Mutations in a minibinder against a type 1 glutamine amidotransferase

The target was a type 1 glutamine amidotransferase from Hyphomicrobium: MAPFHAARMLSPSSDIISRTERGIIVSVNRRELNILAVMPGGMQGIEETGCIGEVVEKRGAKLHWVYKSRDDLLPKSHDAFDGLIVFGGEIGVHEEKFADYFRELTGLVRSFHAAGKPILGSCLGSQTIAHAFGGQARPQGFFEFGFSDLDLEPAAENDPLLAGTPATISLFEMHYDTMTLPKDAVRLMRGREVENQAFRVGQKTYAFQCHFEATKDIVEFWVARGLRGGGSGFTDAELDAMMAKVASEFDKLGSGQRAFGEKVVNRWMDLFKDRT

The starting minibinder was: SEEDLRSIRFRRMPAPALAQFFRRLGHDDSEDGRRLRRFIRHYLRMVAPGATLADLGNPDSPAFQRLRAFLIRALENHPDSPAMRALFRLAFR

A model of the two together, with the target as the first chain:
Amino acid sequence: MAPFHAARMLSPSSDIISRTERGIIVSVNRRELNILAVMPGGMQGIEETGCIGEVVEKRGAKLHWVYKSRDDLLPKSHDAFDGLIVFGGEIGVHEEKFADYFRELTGLVRSFHAAGKPILGSCLGSQTIAHAFGGQARPQGFFEFGFSDLDLEPAAENDPLLAGTPATISLFEMHYDTMTLPKDAVRLMRGREVENQAFRVGQKTYAFQCHFEATKDIVEFWVARGLRGGGSGFTDAELDAMMAKVASEFDKLGSGQRAFGEKVVNRWMDLFKDRT
Amino acid sequence: SEEDLRSIRFRRMPAPALAQFFRRLGHDDSEDGRRLRRFIRHYLRMVAPGATLADLGNPDSPAFQRLRAFLIRALENHPDSPAMRALFRLAFR
Repeated sequence: MAPFHAARMLSPSSDIISRTERGIIVSVNRRELNILAVMPGGMQGIEETGCIGEVVEKRGAKLHWVYKSRDDLLPKSHDAFDGLIVFGGEIGVHEEKFADYFRELTGLVRSFHAAGKPILGSCLGSQTIAHAFGGQARPQGFFEFGFSDLDLEPAAENDPLLAGTPATISLFEMHYDTMTLPKDAVRLMRGREVENQAFRVGQKTYAFQCHFEATKDIVEFWVARGLRGGGSGFTDAELDAMMAKVASEFDKLGSGQRAFGEKVVNRWMDLFKDRT
Repeated sequence: SEEDLRSIRFRRMPAPALAQFFRRLGHDDSEDGRRLRRFIRHYLRMVAPGATLADLGNPDSPAFQRLRAFLIRALENHPDSPAMRALFRLAFR
């Protein structure tokens, strides 16, 4: 008989409990953080999350993946989890054919927020968070692809996540949609072409339109999945040129983005310290 | 379909007429003009770094030729996008 999985090598049983969510048994360590990771477009789990997934795991938290691409069901409640991350994807919050999915996902976002649990959104995830609290996701009228200079708002100067960040920082963007901010949101970063780039709702819900988690390899994967093969309006030659430019930008700007992302995600993880 | 007809009409525009359209677009302060200029600037940033809207006034420039081909494809693939609606309204009003 094959040995049981590595869970038998975990700490004493008093620190491990089982939770059921939509018929799925989730074994959690009571001292270990359990973070729900929603992938509206993602397929690769940790491999597709760059510094976000890497830092979360280095901080000792467990990521629980829910993939739209596999038709995974969203949990009905936040009860089994300590926090929520919503990643990007090639679908739009405003698209009628995904309305049921985003109604359920925004409901879940609101439930985590009401429970005081930290939330982080990236790209589509940021638009989802805006929508959950009364903002609107909408087509912006062009494709933003590559590193863009983003400016910190005055509110970011003393923000727990962004304090000490330079007034302008270049971060990677890949999106067709933008959002309006909820009434109670605090804008933290402004773009020069796309105004709403980062915001906070309450104390623990953070949203970034940019992809500060992205690496050159992740972007290559996203271009192959989302833009190659027709339908995007770009030829392969154009996509090759776009990728060559972005590769050069990563060579110049990627380490600064990585340092920013590690700082932000570590500080986001610090928000969990007050849940005892 | 009506969307296919938009692409066909745009494809049939002579290059000098399209170059003149781009020159006028540089000074078009309408909402459609601003929207379309932003769309084009982002395109040029992605695939033709260093090219400007001014280069589009020359039908022999590589930027003009690339943008024309791209706009034909964009009208075929995304005819109802805000930028493509603006393009059609401005070019064929």

All structures and outcomes described here were predicted by computation and judged at the binding interface; none was measured.

The first mutant combined V47→A and R73→W in the binder. V47, in helix 3, had rested against the target's E238 and M242. R73, in helix 5, had formed a salt bridge with target E238, hydrogen-bonded to the backbone of G233 and touched T235. The mutant ranked far worse than the starting design and could not be placed reliably on the target. Tryptophan cannot form that salt bridge and alanine fills less space than valine, so either could have been responsible.

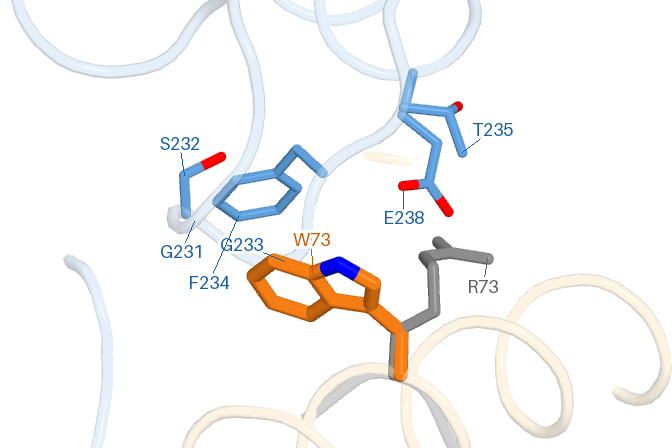
R73→W is overlaid on the earlier design's pose near target G233, T235 and E238, with the old side chain gray, the new one orange and target residues blue. Each close-up shows one of several predicted models, with close polar atoms joined by dashes; the description keeps to bonds found in a majority of the models.

R38→Y and H42→V altered two helix 3 residues that lay against the target's F142, with H42 also touching E193. This pair underperformed badly in silico, leaving no dependable binding mode. Valine is short and suits helices poorly, so it may have uncovered F142, though the tyrosine could also have been at fault.

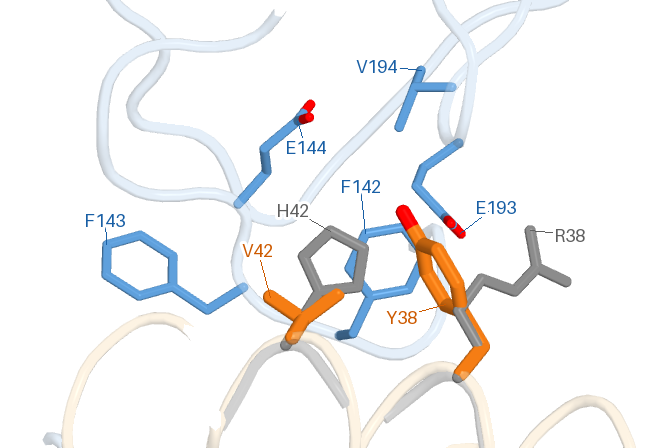
H42→V and R38→Y are overlaid on the earlier pose beside target F142, E144 and E193.

R38→A came with M46→L, also in helix 3, where methionine had nestled among the target's F143, F145, F234 and M242. The mutant ranked about level with the start, which remained the running best. A38 only grazed F142, and L46 kept the methionine's partners except F143. Binder P82 gained contact with target P139, while binder P49 lost target K245. Leucine was apparently an adequate hydrophobic substitute, and R38 seemed dispensable in this combination.

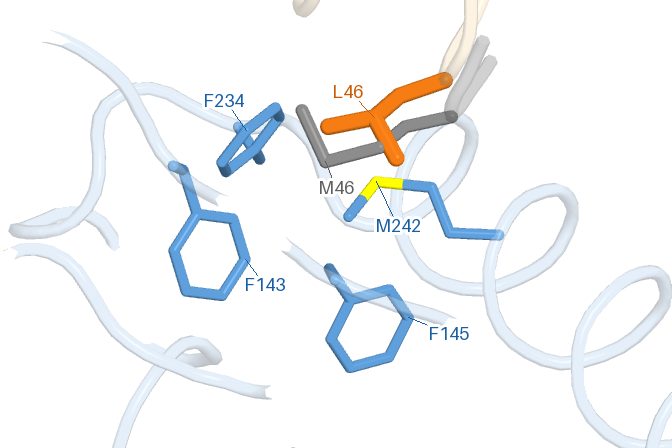
M46→L is shown with target F143, F145, F234 and M242.

The next mutant paired R38→Q, again beside target F142, with F70→L in helix 5, whose ring had lain against target G233 and F234. It was expected to be a far weaker binder, and its position on the target was uncertain. Since alanine had been tolerated at 38, suspicion fell on the lost ring, as a flat aromatic face can cover a glycine better than leucine can.

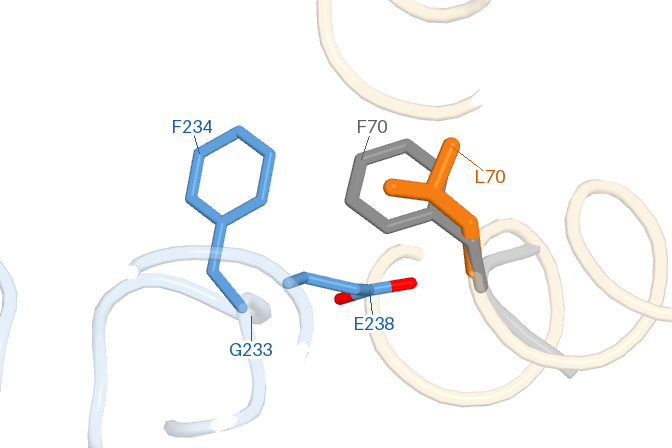
F70→L is overlaid on the earlier pose with target G233, F234 and E238.

R66→F replaced a helix 5 residue that only brushed target E238, and R73→K replaced the arginine linking E238 to the G233 backbone. Together they were expected to hurt severely, and no convincing complex emerged. Lysine keeps the charge but lacks the branched, flat tip that lets arginine hold separate partners at once. That could explain the result, although the new phenylalanine was not tested alone.

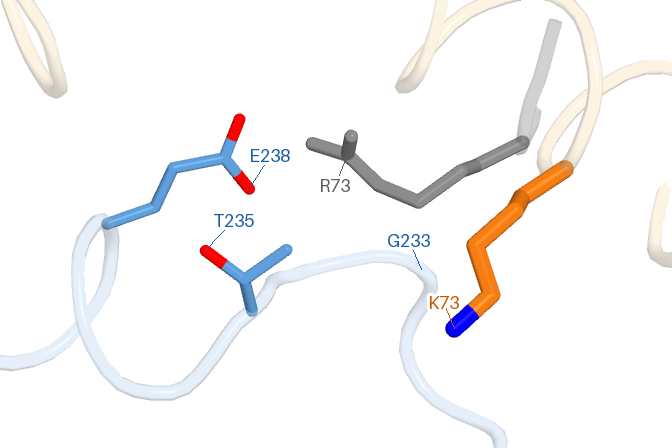
R73→K is shown with target G233, T235 and E238.

M46→A shortened the side chain in the target's hydrophobic cluster, while F70→H changed the ring against target G233 and F234. The mutant ranked worse than the start. A46 reached only M242, whereas H70 kept its neighbors and added a hydrogen bond to the G233 backbone. Binder Y43 gained contact with target F234, and binder R45 hydrogen-bonded to target S148 and the F147 backbone. These gains probably could not repay the lost packing at 46.

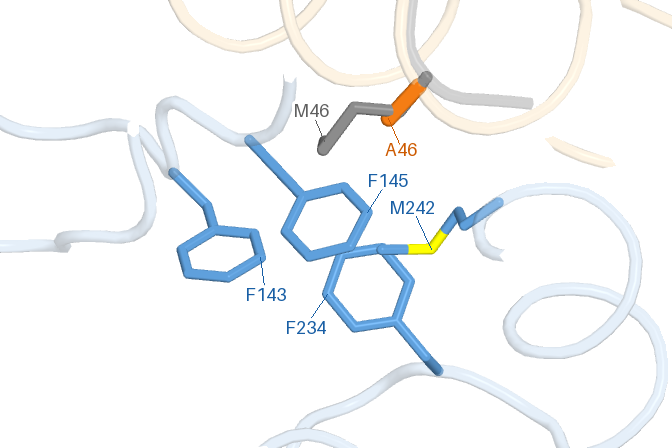
M46→A is shown with target F143, F145, F234 and M242.

V47→Y and R73→H revisited the valine on target E238 and M242 and the arginine between E238 and G233. The mutant underperformed the start by a wide margin in silico, with no trustworthy placement. Histidine is shorter than arginine and mostly uncharged, and tyrosine may have been too bulky for the valine's space.

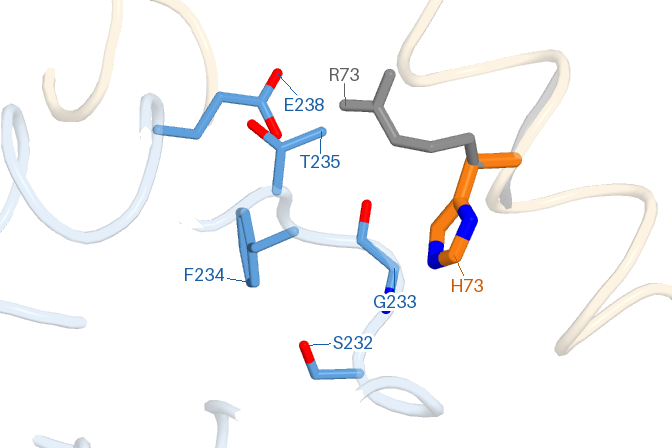
R73→H is overlaid on the earlier pose with target G233, T235 and E238.

R66→G and N77→L changed helix 5 residues at the edge of the interface, where R66 had brushed target E238 and N77 had skimmed G231 and G233. This mutant outperformed the start in silico and became the running best, so both mutations were carried forward. G66 remained marginally in touch with E238, and L77 with G233. Such faint contacts did not explain the improvement.

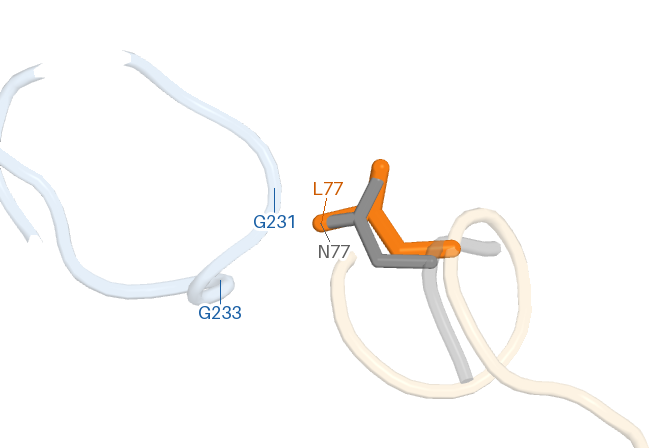
N77→L is shown beside target G231 and G233.

On that background, H42→Q replaced the histidine against target F142 and E193, and F70→Y added a hydroxyl to the ring on G233 and F234. The ranking was essentially unchanged, and neither mutation was kept. Both new residues touched the same partners as before. Glutamine plausibly matched the reach and polarity of histidine, and tyrosine preserved the aromatic face.

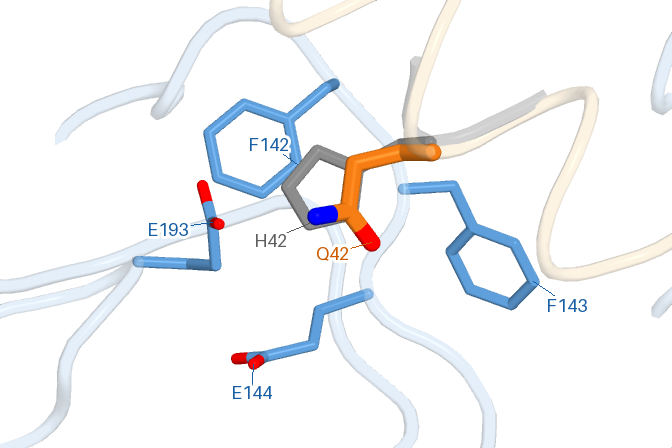
H42→Q is shown with target F142, F143, E144 and E193.

R38→M was combined with M46→Y. In the running best, R38 touched target F142 and held E193 through a salt bridge and a backbone hydrogen bond, while M46 occupied the hydrophobic cluster. The mutant was expected to be a weaker binder. M38 touched F142 and E193 without the polar bonds. Y46 kept target F145 and M242 but left F143 and F234, reaching instead to G146, K245 and V246 and hydrogen-bonding to E249 and the F147 backbone. Binder P82 also met target G141. The tyrosine probably fitted the cluster poorly despite its new partners, and the lost charge at 38 may have contributed.

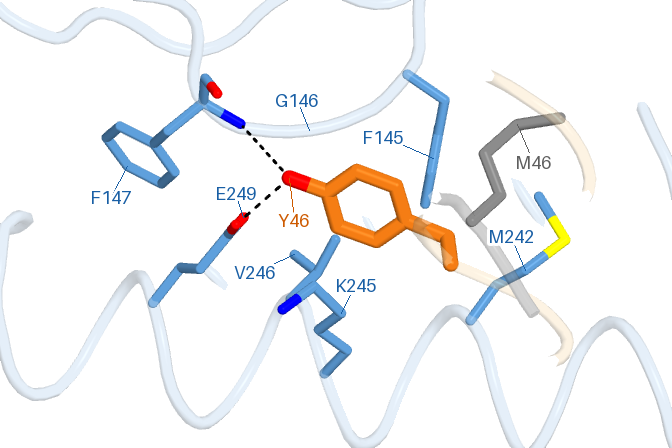
M46→Y is shown with target F145, F147, M242, K245 and E249.

R41→N removed a helix 3 arginine that formed a salt bridge with target E193, and L77→Q replaced the leucine skimming G233. These mutations were expected to hurt relative to the running best. N41 had no lasting contact with the target. Q77 hydrogen-bonded to the G233 backbone, but binder F70 lost its hold on that glycine. An exposed hydrogen bond was likely poor compensation for the salt bridge and the ring contact.

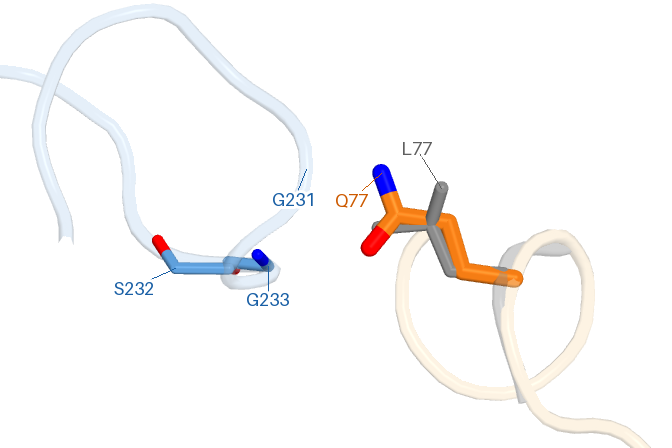
L77→Q is shown with target G231, S232 and G233.

Y43→R and R73→S both changed partners of the target's E238. Y43, in helix 3, had hydrogen-bonded to it, and R73 had bridged it to the G233 backbone. The mutant ranked far below the running best and had no well-defined place on the target. An arginine at 43 apparently could not stand in for the one at 73. Every replacement of R73 had now accompanied a collapse, though always alongside another mutation.

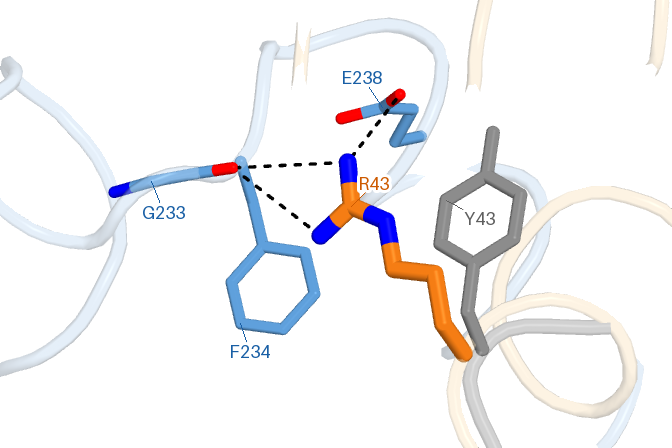
Y43→R is shown with target G233, F234 and E238.

V47→I enlarged the side chain on target E238 and M242, and P49→K replaced a loop proline that leaned on target K245. A much weaker binder was expected, and the model gave no reliable arrangement of the complex. Lysine may have repelled K245 or loosened a loop that proline had stiffened. The valine's space may also have been too tight for an extra carbon.

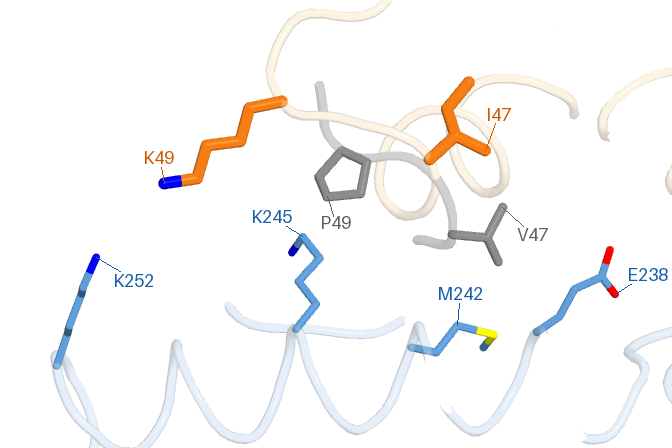
V47→I and P49→K are overlaid on the earlier pose with target E238, M242 and K245.

F39→W enlarged a helix 3 ring touching target F142, and L77→M replaced the leucine near G233. The mutant underperformed the running best in silico. W39 still touched F142 and M77 settled against G231 and G233, but binder Y43 lost its hydrogen bond to target E238. The larger ring, one helical turn from Y43, may have nudged it out of position.

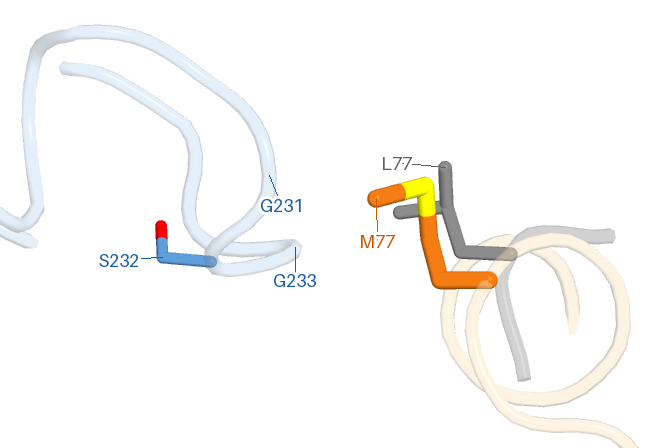
L77→M is shown with target G231, S232 and G233.

R35→L, in helix 3, and S81→N, in a loop, changed residues that had made no consistent contact with the target. The pair was expected to help, and the mutant became the running best with both mutations retained. L35 lightly touched target Q140, G141 and F142, while N81 lay against G141 and hydrogen-bonded to its backbone. Binder P82 now met target P139 and G141, and binder A83 also met G141. The benefit probably came from extending the interface along this loop, where glycine leaves the backbone accessible.

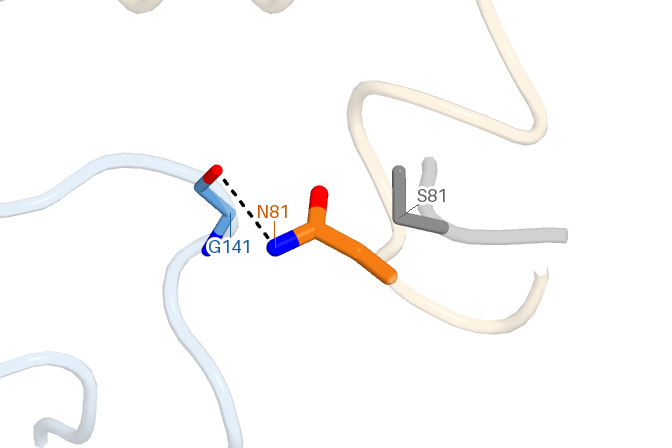
S81→N is shown with target G141.

A74→M, in helix 5, and R93→G, at the binder's C terminus, also changed residues without a stable target contact. This mutant ranked better and took over as the running best. M74 just reached target S232 and G233, and G93 remained out of contact. Methionine may have added some cover over that loop, but the contacts were too light to establish a cause.

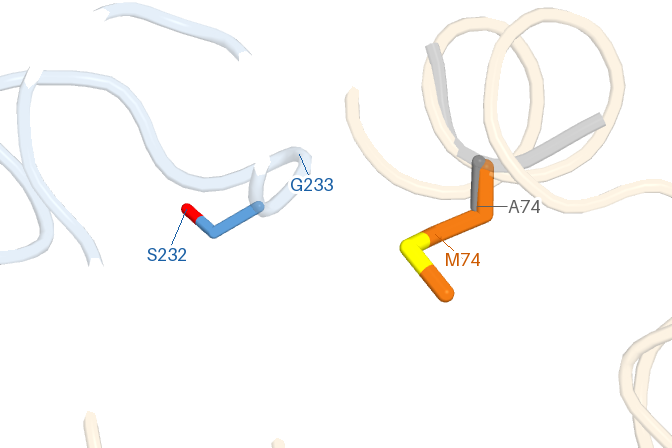
A74→M is shown with target S232 and G233.

The best design overall carried R35→L, R66→G, A74→M, N77→L, S81→N and R93→G. It ranked far better than the start and had a confidently predicted interface. Its sequence was: SEEDLRSIRFRRMPAPALAQFFRRLGHDDSEDGRLLRRFIRHYLRMVAPGATLADLGNPDSPAFQGLRAFLIRMLELHPDNPAMRALFRLAFG

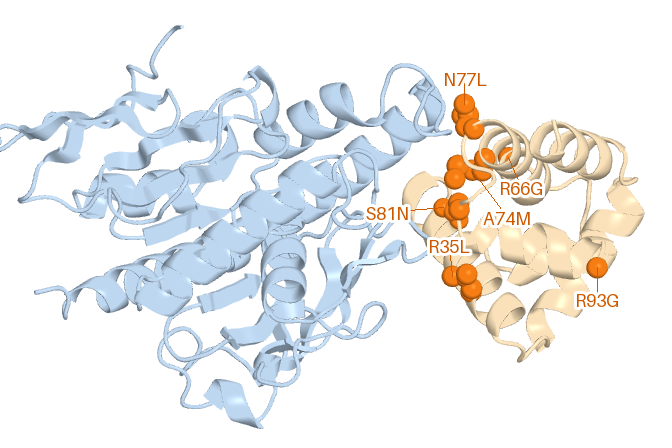
The whole final complex is shown with the target pale blue, the binder pale orange and the side chains that differ from the start as orange spheres.

The predictions favored keeping the central contacts and building at the edges, although mutations always came in pairs, so individual preferences remained inferences. The target's E238 and G233 appeared to want an arginine at binder position 73, supported by Y43 on E238 and H78 on the G231 backbone. An aromatic ring at 70 suited target G233 and F234, and methionine or leucine at 46 suited the cluster around F145, F234 and M242. Around target F142 and E193, the favored binder arrangement was F39, histidine or glutamine at 42, and R41, with R38 apparently less essential. V47 and P49 were best left against the target's helix from E238 to K245.

At the rim, the predictions favored asparagine at binder position 81 for the target's G141 backbone, together with nonpolar side chains at 35, 74 and 77. They disfavored the mutants that replaced R73, even with lysine, removed the ring at 70, put alanine or tyrosine at 46, enlarged F39, altered V47 or placed a positive charge beside target K245. New hydrogen bonds did not rescue mutants that gave up central packing or a salt bridge.